# Substitutions in a minibinder for a gamma-butyrobetaine hydroxylase-like domain

The target is a gamma-butyrobetaine hydroxylase-like N-terminal domain-containing protein from Alphaproteobacteria.

Target sequence: MGLFSIERTQPVTDSKPWPTEIRLAKDKKQLTVAFDTGESHTFDAEYLRVCSPSAEVQGHSPAQKQTVPGKRDVGIMQIEPVGNYAVRIHFDDLHNTGIFSWDYFLKLARDRDEMWGGYLKDLEAKGLSRDPKPRK

Starting binder sequence: QLLDKYAEYMVILSERAYPILMKAYKKLGISPKKFKKIFQKYMKKYPNGMLDPKQAAEFRAEVEAAMAQ

Modelled complex:
Amino acid sequence: MGLFSIERTQPVTDSKPWPTEIRLAKDKKQLTVAFDTGESHTFDAEYLRVCSPSAEVQGHSPAQKQTVPGKRDVGIMQIEPVGNYAVRIHFDDLHNTGIFSWDYFLKLARDRDEMWGGYLKDLEAKGLSRDPKPRK
Amino acid sequence: QLLDKYAEYMVILSERAYPILMKAYKKLGISPKKFKKIFQKYMKKYPNGMLDPKQAAEFRAEVEAAMAQ
Repeated sequence: MGLFSIERTQPVTDSKPWPTEIRLAKDKKQLTVAFDTGESHTFDAEYLRVCSPSAEVQGHSPAQKQTVPGKRDVGIMQIEPVGNYAVRIHFDDLHNTGIFSWDYFLKLARDRDEMWGGYLKDLEAKGLSRDPKPRK
Repeated sequence: QLLDKYAEYMVILSERAYPILMKAYKKLGISPKKFKKIFQKYMKKYPNGMLDPKQAAEFRAEVEAAMAQ
């Protein structure tokens, strides 16, 4: 029994996946990151925003982590390269301090149900909403 | 036409991406020698390997033009 097909291309190394493309949907509400493994992950802008790795969201300790309300309609204005390992995402609510590494995108994809579900639970526990306040 | 489908898009060139992109474009008809030359040109011009939509379109157009020769 063979563990691998010999006619299939194997990764040259066992190093972690590396992106080949980043695509922002026309409505600016979904970001897709395609990796050299062939996998592709699509993230809602809201999910990226409320899980931003910025200290403004994560704080300096787990106890300081913010539950950011009102982001149901948030969009992405710009994606800015940071070195070769990450992008800074500029959201249309002017949040731009989150630097999303390739590893962090993989974590967001792997842990989506836990992280999104936890966020919704935290909103409910604090009496907060995903819905933005009406603008005047 | 990709710019018509996406609000932003970025191609990431790297040593890791090179064999994958080479294989894909070789299937489409580019010689490995021509592709390597274009790839190295863009890696020098953009050292982080990240191409914005205009730069990605330029890269693809150059590869496609080389395939036609």

Every structure and binding outcome described here comes from computational prediction rather than measurement.

## Design 1: A7->F

With A7->F in the binder's first strand, binding is expected to stay level with the starting design, which remains the incumbent. A7 forms a backbone hydrogen bond with target L24 and rests against L24, K26 and K28. Phenylalanine keeps those same partners, so the larger ring seems to fit without adding anything useful.

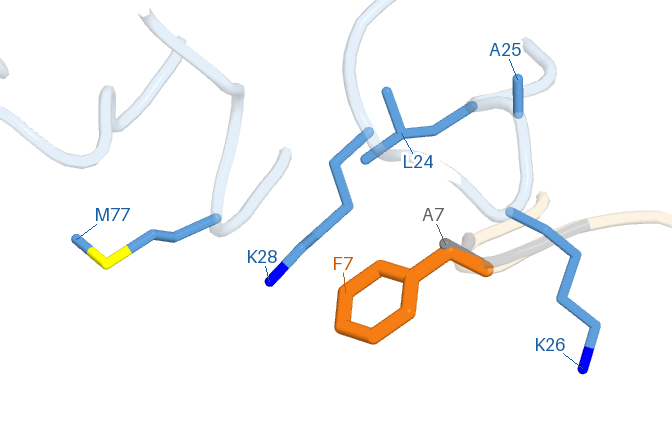
A7->F, with the old side chain in gray, the new one in orange, and target residues including L24, K26 and K28 in blue. In every panel, a dashed line is a polar contact in that particular model; the text follows the consensus of the predictions, so the two can differ.

## Design 2: E8->Q and M10->I

In the presence of E8->Q and M10->I, predicted binding appears diminished. On the binder's strand, Q8 gains packing and a hydrogen bond to the backbone of target I79. I10 still touches I79 but loses methionine's contact with target P81, and binder M50 comes away from target P81, N84 and W102. The shorter, branched isoleucine may fit this patch poorly, though the paired change cannot establish that. Neither substitution is kept.

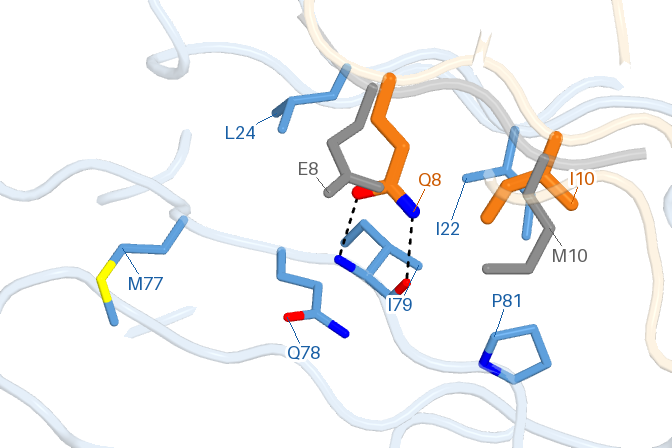
E8->Q and M10->I beside target I22, L24, I79 and P81.

## Design 3: M50->F

In the modelled complex, the M50->F variant binds about as favorably as the incumbent, which stays. M50, in a binder loop, lies against target P81, N84 and W102. Phenylalanine keeps P81 and W102 and trades N84 for V87, apparently an even exchange between two large hydrophobic side chains.

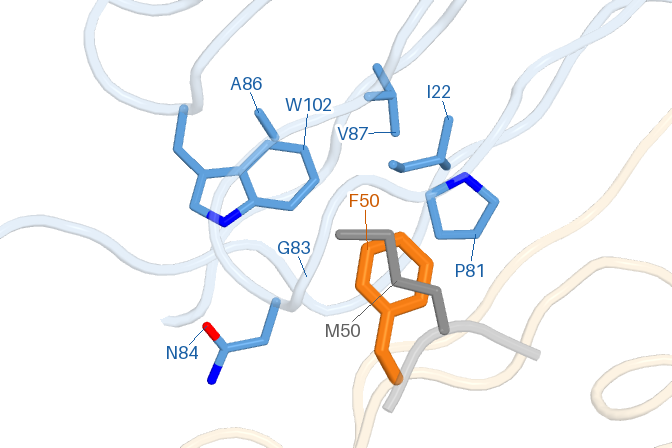
M50->F among target P81, N84, V87 and W102.

## Design 4: A17->P

The A17->P variant's predicted grip on the target is far looser than before, and it is dropped. A17, in the binder's first helix, only grazes target T20, yet with proline the binder cannot be placed reliably. Proline lacks the amide hydrogen that helical hydrogen bonding needs, so it plausibly distorts the helix that presents binder R16 and I20 to target D36.

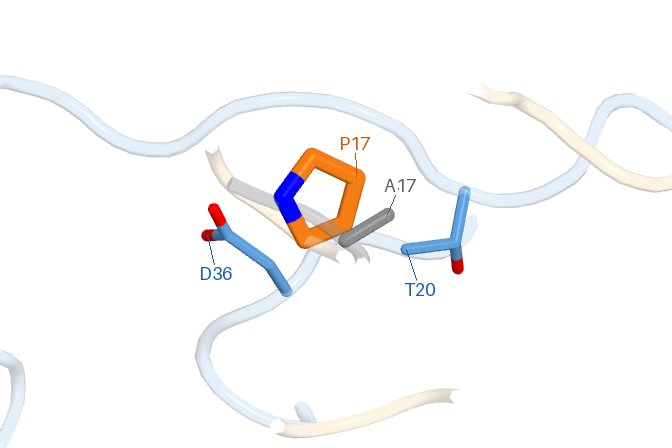
A17->P laid onto the incumbent's pose, near target T20 and D36.

## Design 5: A7->D and A24->K

Bearing A7->D and A24->K, the binder is predicted to bind with roughly unchanged strength. D7 retains the backbone bond to target L24 and forms a salt bridge with K28, but gives up packing on L24. In the binder's first helix, A24 has no lasting partner, whereas K24 pairs with target E21. Exposed salt bridges often bring little because water already solvates the charges well, or the two substitutions may offset each other. The incumbent stands.

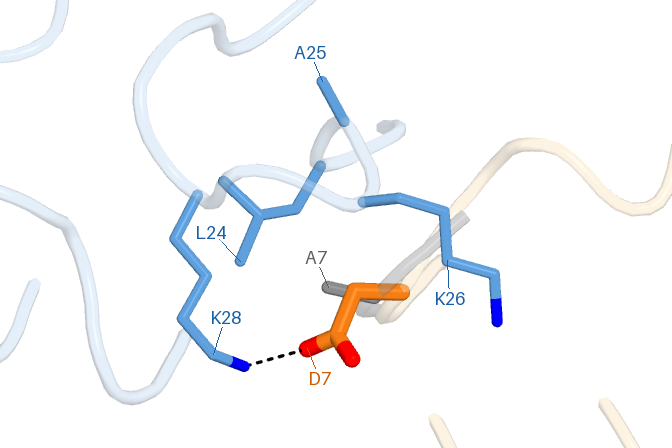
A7->D next to target L24, A25, K26 and K28.

## Design 6: R16->N and I20->R

Once R16->N and I20->R enter the first helix, binding is expected to fall far below the incumbent's. Binder R16 normally forms a salt bridge with target D36, leans on W18 and hydrogen-bonds to the backbone of K16, while binder I20 rests on that same aspartate. The variant has no dependable bound arrangement and is discarded. Short, neutral asparagine probably cannot do arginine's jobs, though replacing I20 may also contribute.

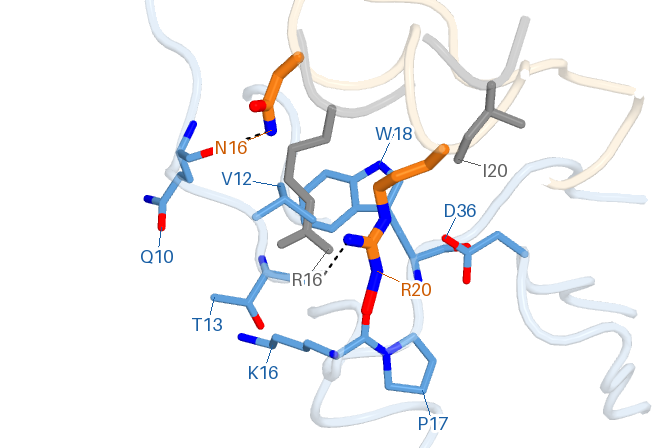
R16->N and I20->R with target K16, P17, W18 and D36.

## Design 7: Y6->F and S14->E

With Y6->F and S14->E present, computed binding appears weaker, so neither loop substitution is adopted. F6 touches target R23 and L24 just as tyrosine does, and E14 settles against target W18, which serine only brushes. Binder L21 also gains contact with target E21. These contacts do not explain the decline.

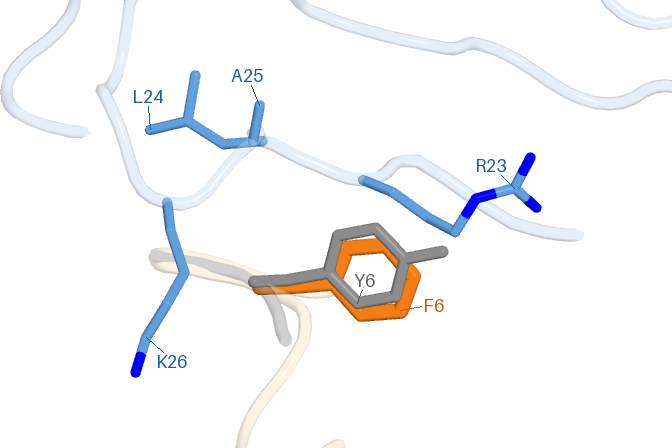
Y6->F alongside target R23, L24, A25 and K26.

## Design 8: A7->Q

Modelled with the target, the A7->Q variant binds less favorably than the incumbent and is set aside. Alanine's backbone bond to target L24 and its packing on K26 and K28 disappear, leaving only a faint touch on L24. Size alone is an unlikely cause, since phenylalanine is tolerated. Both F7 and D7 preserve the backbone bond, which suggests that strand pairing is what matters here.

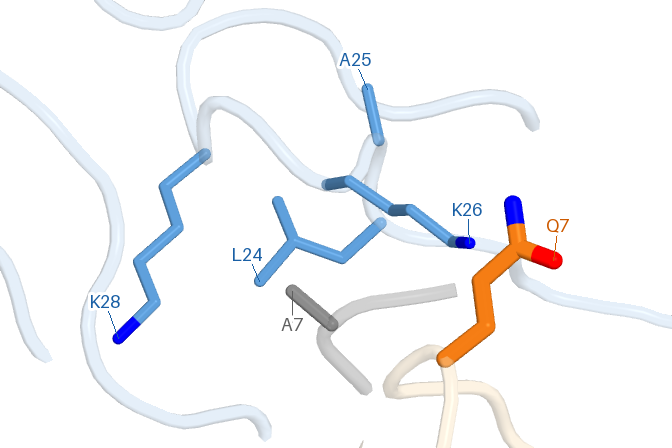
A7->Q near target L24, A25, K26 and K28.

## Design 9: R16->K

The R16->K variant's hold on the target is predicted to be looser than before. Lysine keeps the contact with target W18 and the hydrogen bond to the backbone of target K16, and adds a bond to S15. However, the salt bridge with target D36 is gone. Positive charge alone seems insufficient, perhaps because arginine's longer reach and broad guanidinium group let it serve these partners together. R16 stays.

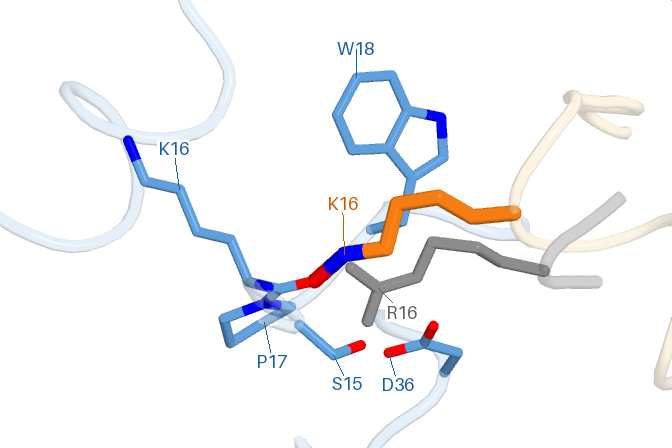
Binder R16->K with target S15, K16, W18 and D36.

## Design 10: M10->L and I12->Q

Carrying M10->L and I12->Q, the binder is expected to bind far less strongly, and the pair is rejected. In the incumbent's strand, M10 sits against target I79 and P81, and I12 against target P19, T20 and I22. Their backbones pair with target I22 and T20, respectively. The variant yields no trustworthy placement. Polar glutamine may be costly in this largely nonpolar spot, and leucine may lack methionine's reach, but the effects cannot be separated.

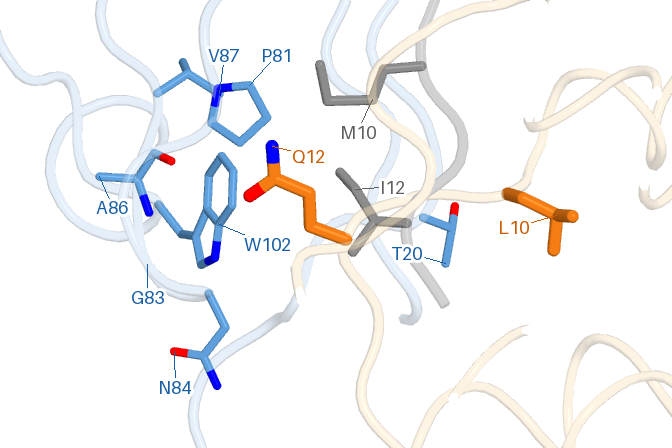
M10->L and I12->Q laid onto the incumbent's pose, with target T20, P81, V87 and W102.

## Design 11: Y6->V

The Y6->V variant is predicted to be about as good a binder as the incumbent and does not replace it. Valine keeps tyrosine's contact with target R23 but loses L24. Meanwhile, binder K5 gains a backbone bond with target K26, and binder Y18 and K36 meet target F4. These additions may make up for the missing ring.

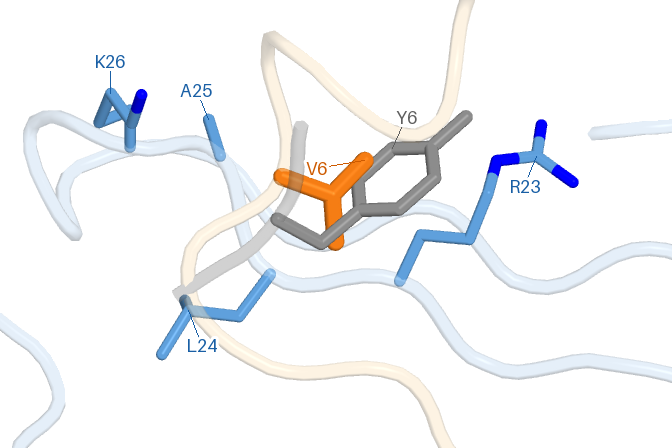
Y6->V beside target R23, L24, A25 and K26.

## Design 12: Y9->M and M50->A

With Y9->M and M50->A, binding is expected to increase, and this design becomes the incumbent. On the binder's strand, Y9 contacts target R23, while flexible M9 lies against both E21 and R23. In the loop, A50 loses methionine's packing and only skims target P81, G83 and N84. Binder E8 also gains contact with target I79. The strand may now seat better, though either substitution could be responsible.

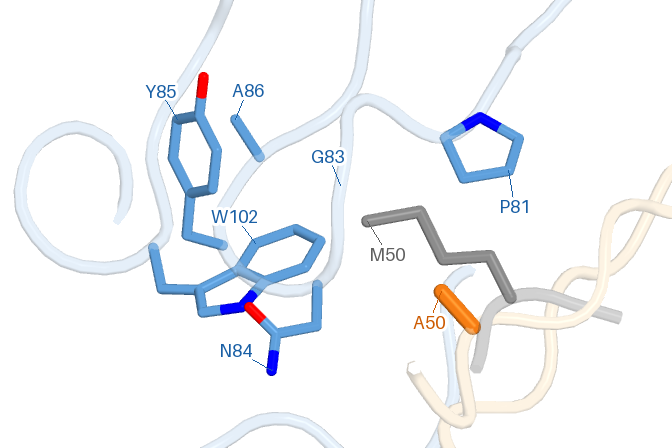
M50->A facing target P81, G83, N84 and W102.

## Design 13: Q40->R

In the presence of Q40->R, modelled binding appears essentially unaffected. Position 40 lies in the binder's second helix, where neither glutamine nor arginine holds a persistent contact with the target. The added charge seems to have nothing to act on, and the incumbent keeps Q40.

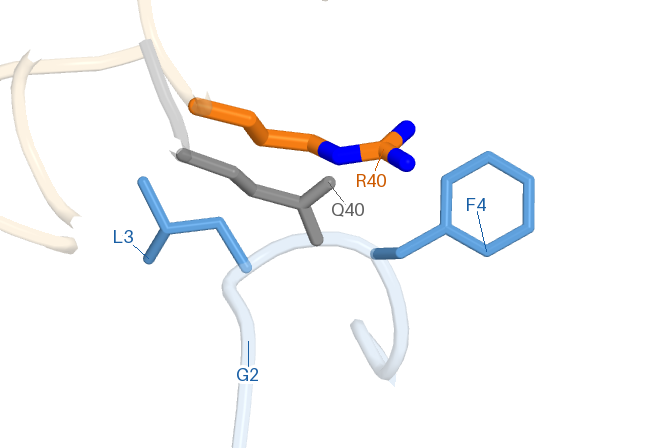
Q40->R with target G2, L3 and F4.

## Design 14: R16->K and Q40->M

In the computed complex, the variant with R16->K and Q40->M binds less favorably than the incumbent and is not kept. Lysine hydrogen-bonds to target S15 and still touches D36, but loses arginine's salt bridge there, along with the contacts to target W18 and the K16 backbone. Binder M40, like glutamine, finds no regular partner. Position 16 is the likely cause, given that R16->K alone also lowers predicted binding.

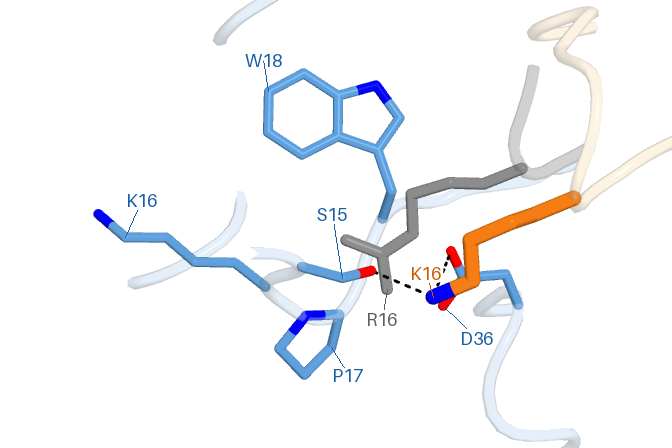
Binder R16->K among target S15, K16, P17, W18 and D36.

## Design 15: E8->Q

The E8->Q variant's predicted grip is tighter than before, making it the new incumbent. E8 already pairs with the backbone of target L24, packs against L24 and I79, and hydrogen-bonds to the I79 backbone. Q8 keeps all this and adds a bond to the backbone of target M77. Its amide can donate hydrogen bonds to carbonyls, as a charged carboxylate cannot, which probably suits this target strand.

Nearby, binder M10 gains target E80, while binder I12 loses target I22. The result also points to M10->I as the liability in design 2, although the surrounding sequence differs.

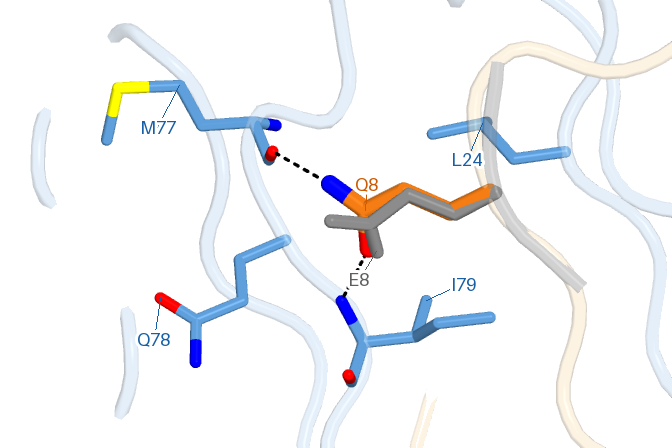
E8->Q next to target L24, M77, Q78 and I79.

## Design 16: L21->F and A24->K

Bearing L21->F and A24->K in its first helix, the binder is predicted to bind more strongly, and both are carried forward. Binder L21 touches target E21, and the larger F21 covers T20 as well. Binder K24 forms a salt bridge with target E21 where alanine has no stable contact. Some packing is lost, between binder R16 and target D36 and between binder A17 and target T20.

Ring and charge may work together around target E21. Neither is tested alone, however, and the same salt bridge brings no net gain in design 5.

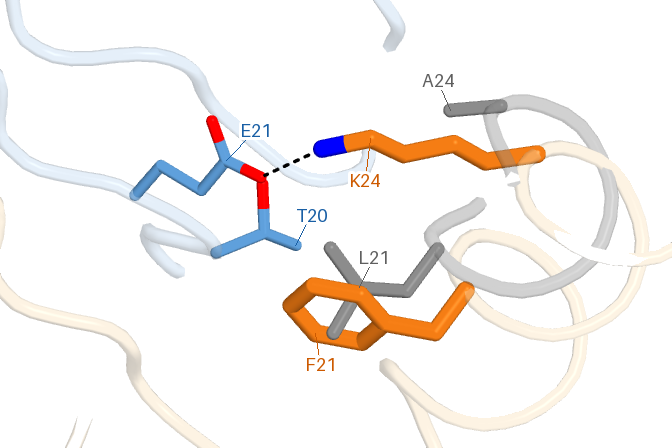
Binder L21->F and A24->K beside target T20 and E21.

## Design 17: Y6->A and A50->L

The variant with Y6->A and A50->L is predicted to be a far worse binder than the incumbent, which stays. A6 keeps target R23 but loses L24, and L50 fails to maintain alanine's contact with target P81. The losses spread: binder Q8, M10 and F21 let go of target M77, E80 and E21, respectively.

Valine at 6 and phenylalanine at 50 are tolerated in earlier designs, so no simple size rule applies. One or both loop changes may disturb how the binder seats.

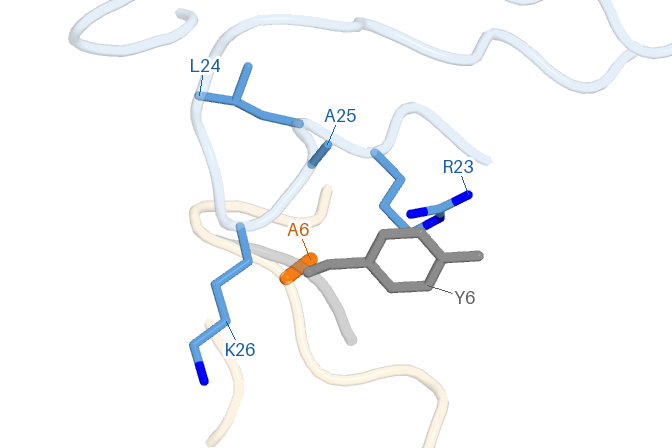
Y6->A near target R23, L24, A25 and K26.

## Design 18: R16->M

Once R16->M is introduced, binding is expected to drop sharply relative to the incumbent, so arginine is retained. Methionine makes only glancing contact with target R8 and D36, replacing arginine's interactions with target K16, W18 and D36. The binder shifts position, and its Q8, M9 and M10 lose packing on target I79, E21 and E80, respectively. A long side chain without charge or hydrogen bond donors apparently cannot anchor this helix.

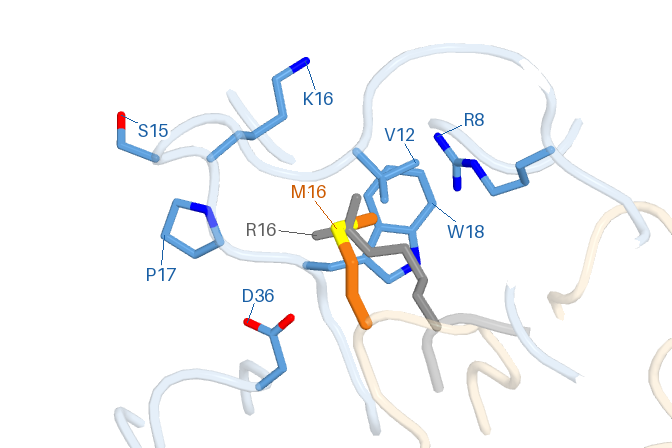
Binder R16->M with target R8, K16, W18 and D36.

## The resulting binder

The best design overall is design 16, which carries E8->Q, Y9->M, L21->F, A24->K and M50->A. It is predicted to bind far better than the starting design, and its interface is modelled with confidence.

Final binder sequence: QLLDKYAQMMVILSERAYPIFMKKYKKLGISPKKFKKIFQKYMKKYPNGALDPKQAAEFRAEVEAAMAQ

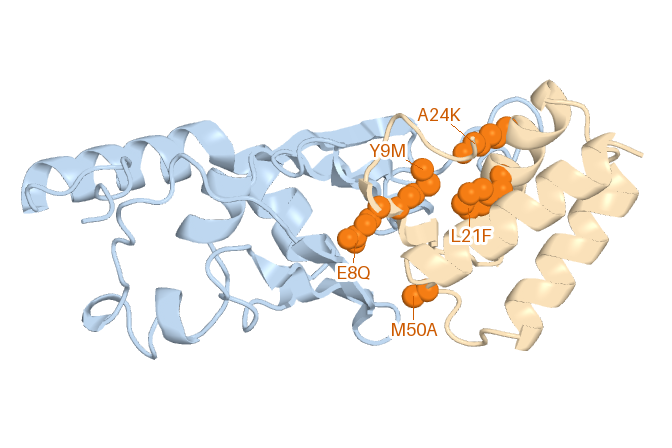
The whole final complex, with the target in pale blue, the binder in pale orange and the side chains that differ from the start as orange spheres.

## What this target wants from a binder

The predictions favor a binder strand whose backbone, at positions 7, 8, 10 and 12, pairs with target T20, I22 and L24. Alanine is enough at binder position 7, and glutamine at 8 reaches the backbone of target M77 and I79. Binder M10 and I12 supply hydrophobic packing, the former against target I22, I79, P81 and V87, the latter against target P19, T20 and W102.

On the binder's first helix, the clearest preference is arginine at 16, which engages target K16, W18 and D36 together. Phenylalanine at 21 and lysine at 24 are favored as a pair around target T20 and E21. Methionine at 9 in the strand and alanine at 50 in a loop are likewise supported only in combination.

The predictions argue against replacing binder R16, even with lysine, and against proline at 17 or glutamine at 7. They also disfavor the pairs M10->L with I12->Q, Y6->F with S14->E, and Y6->A with A50->L, and they cast suspicion on M10->I. Phenylalanine at 7 or 50 and arginine at 40 bring no predicted benefit.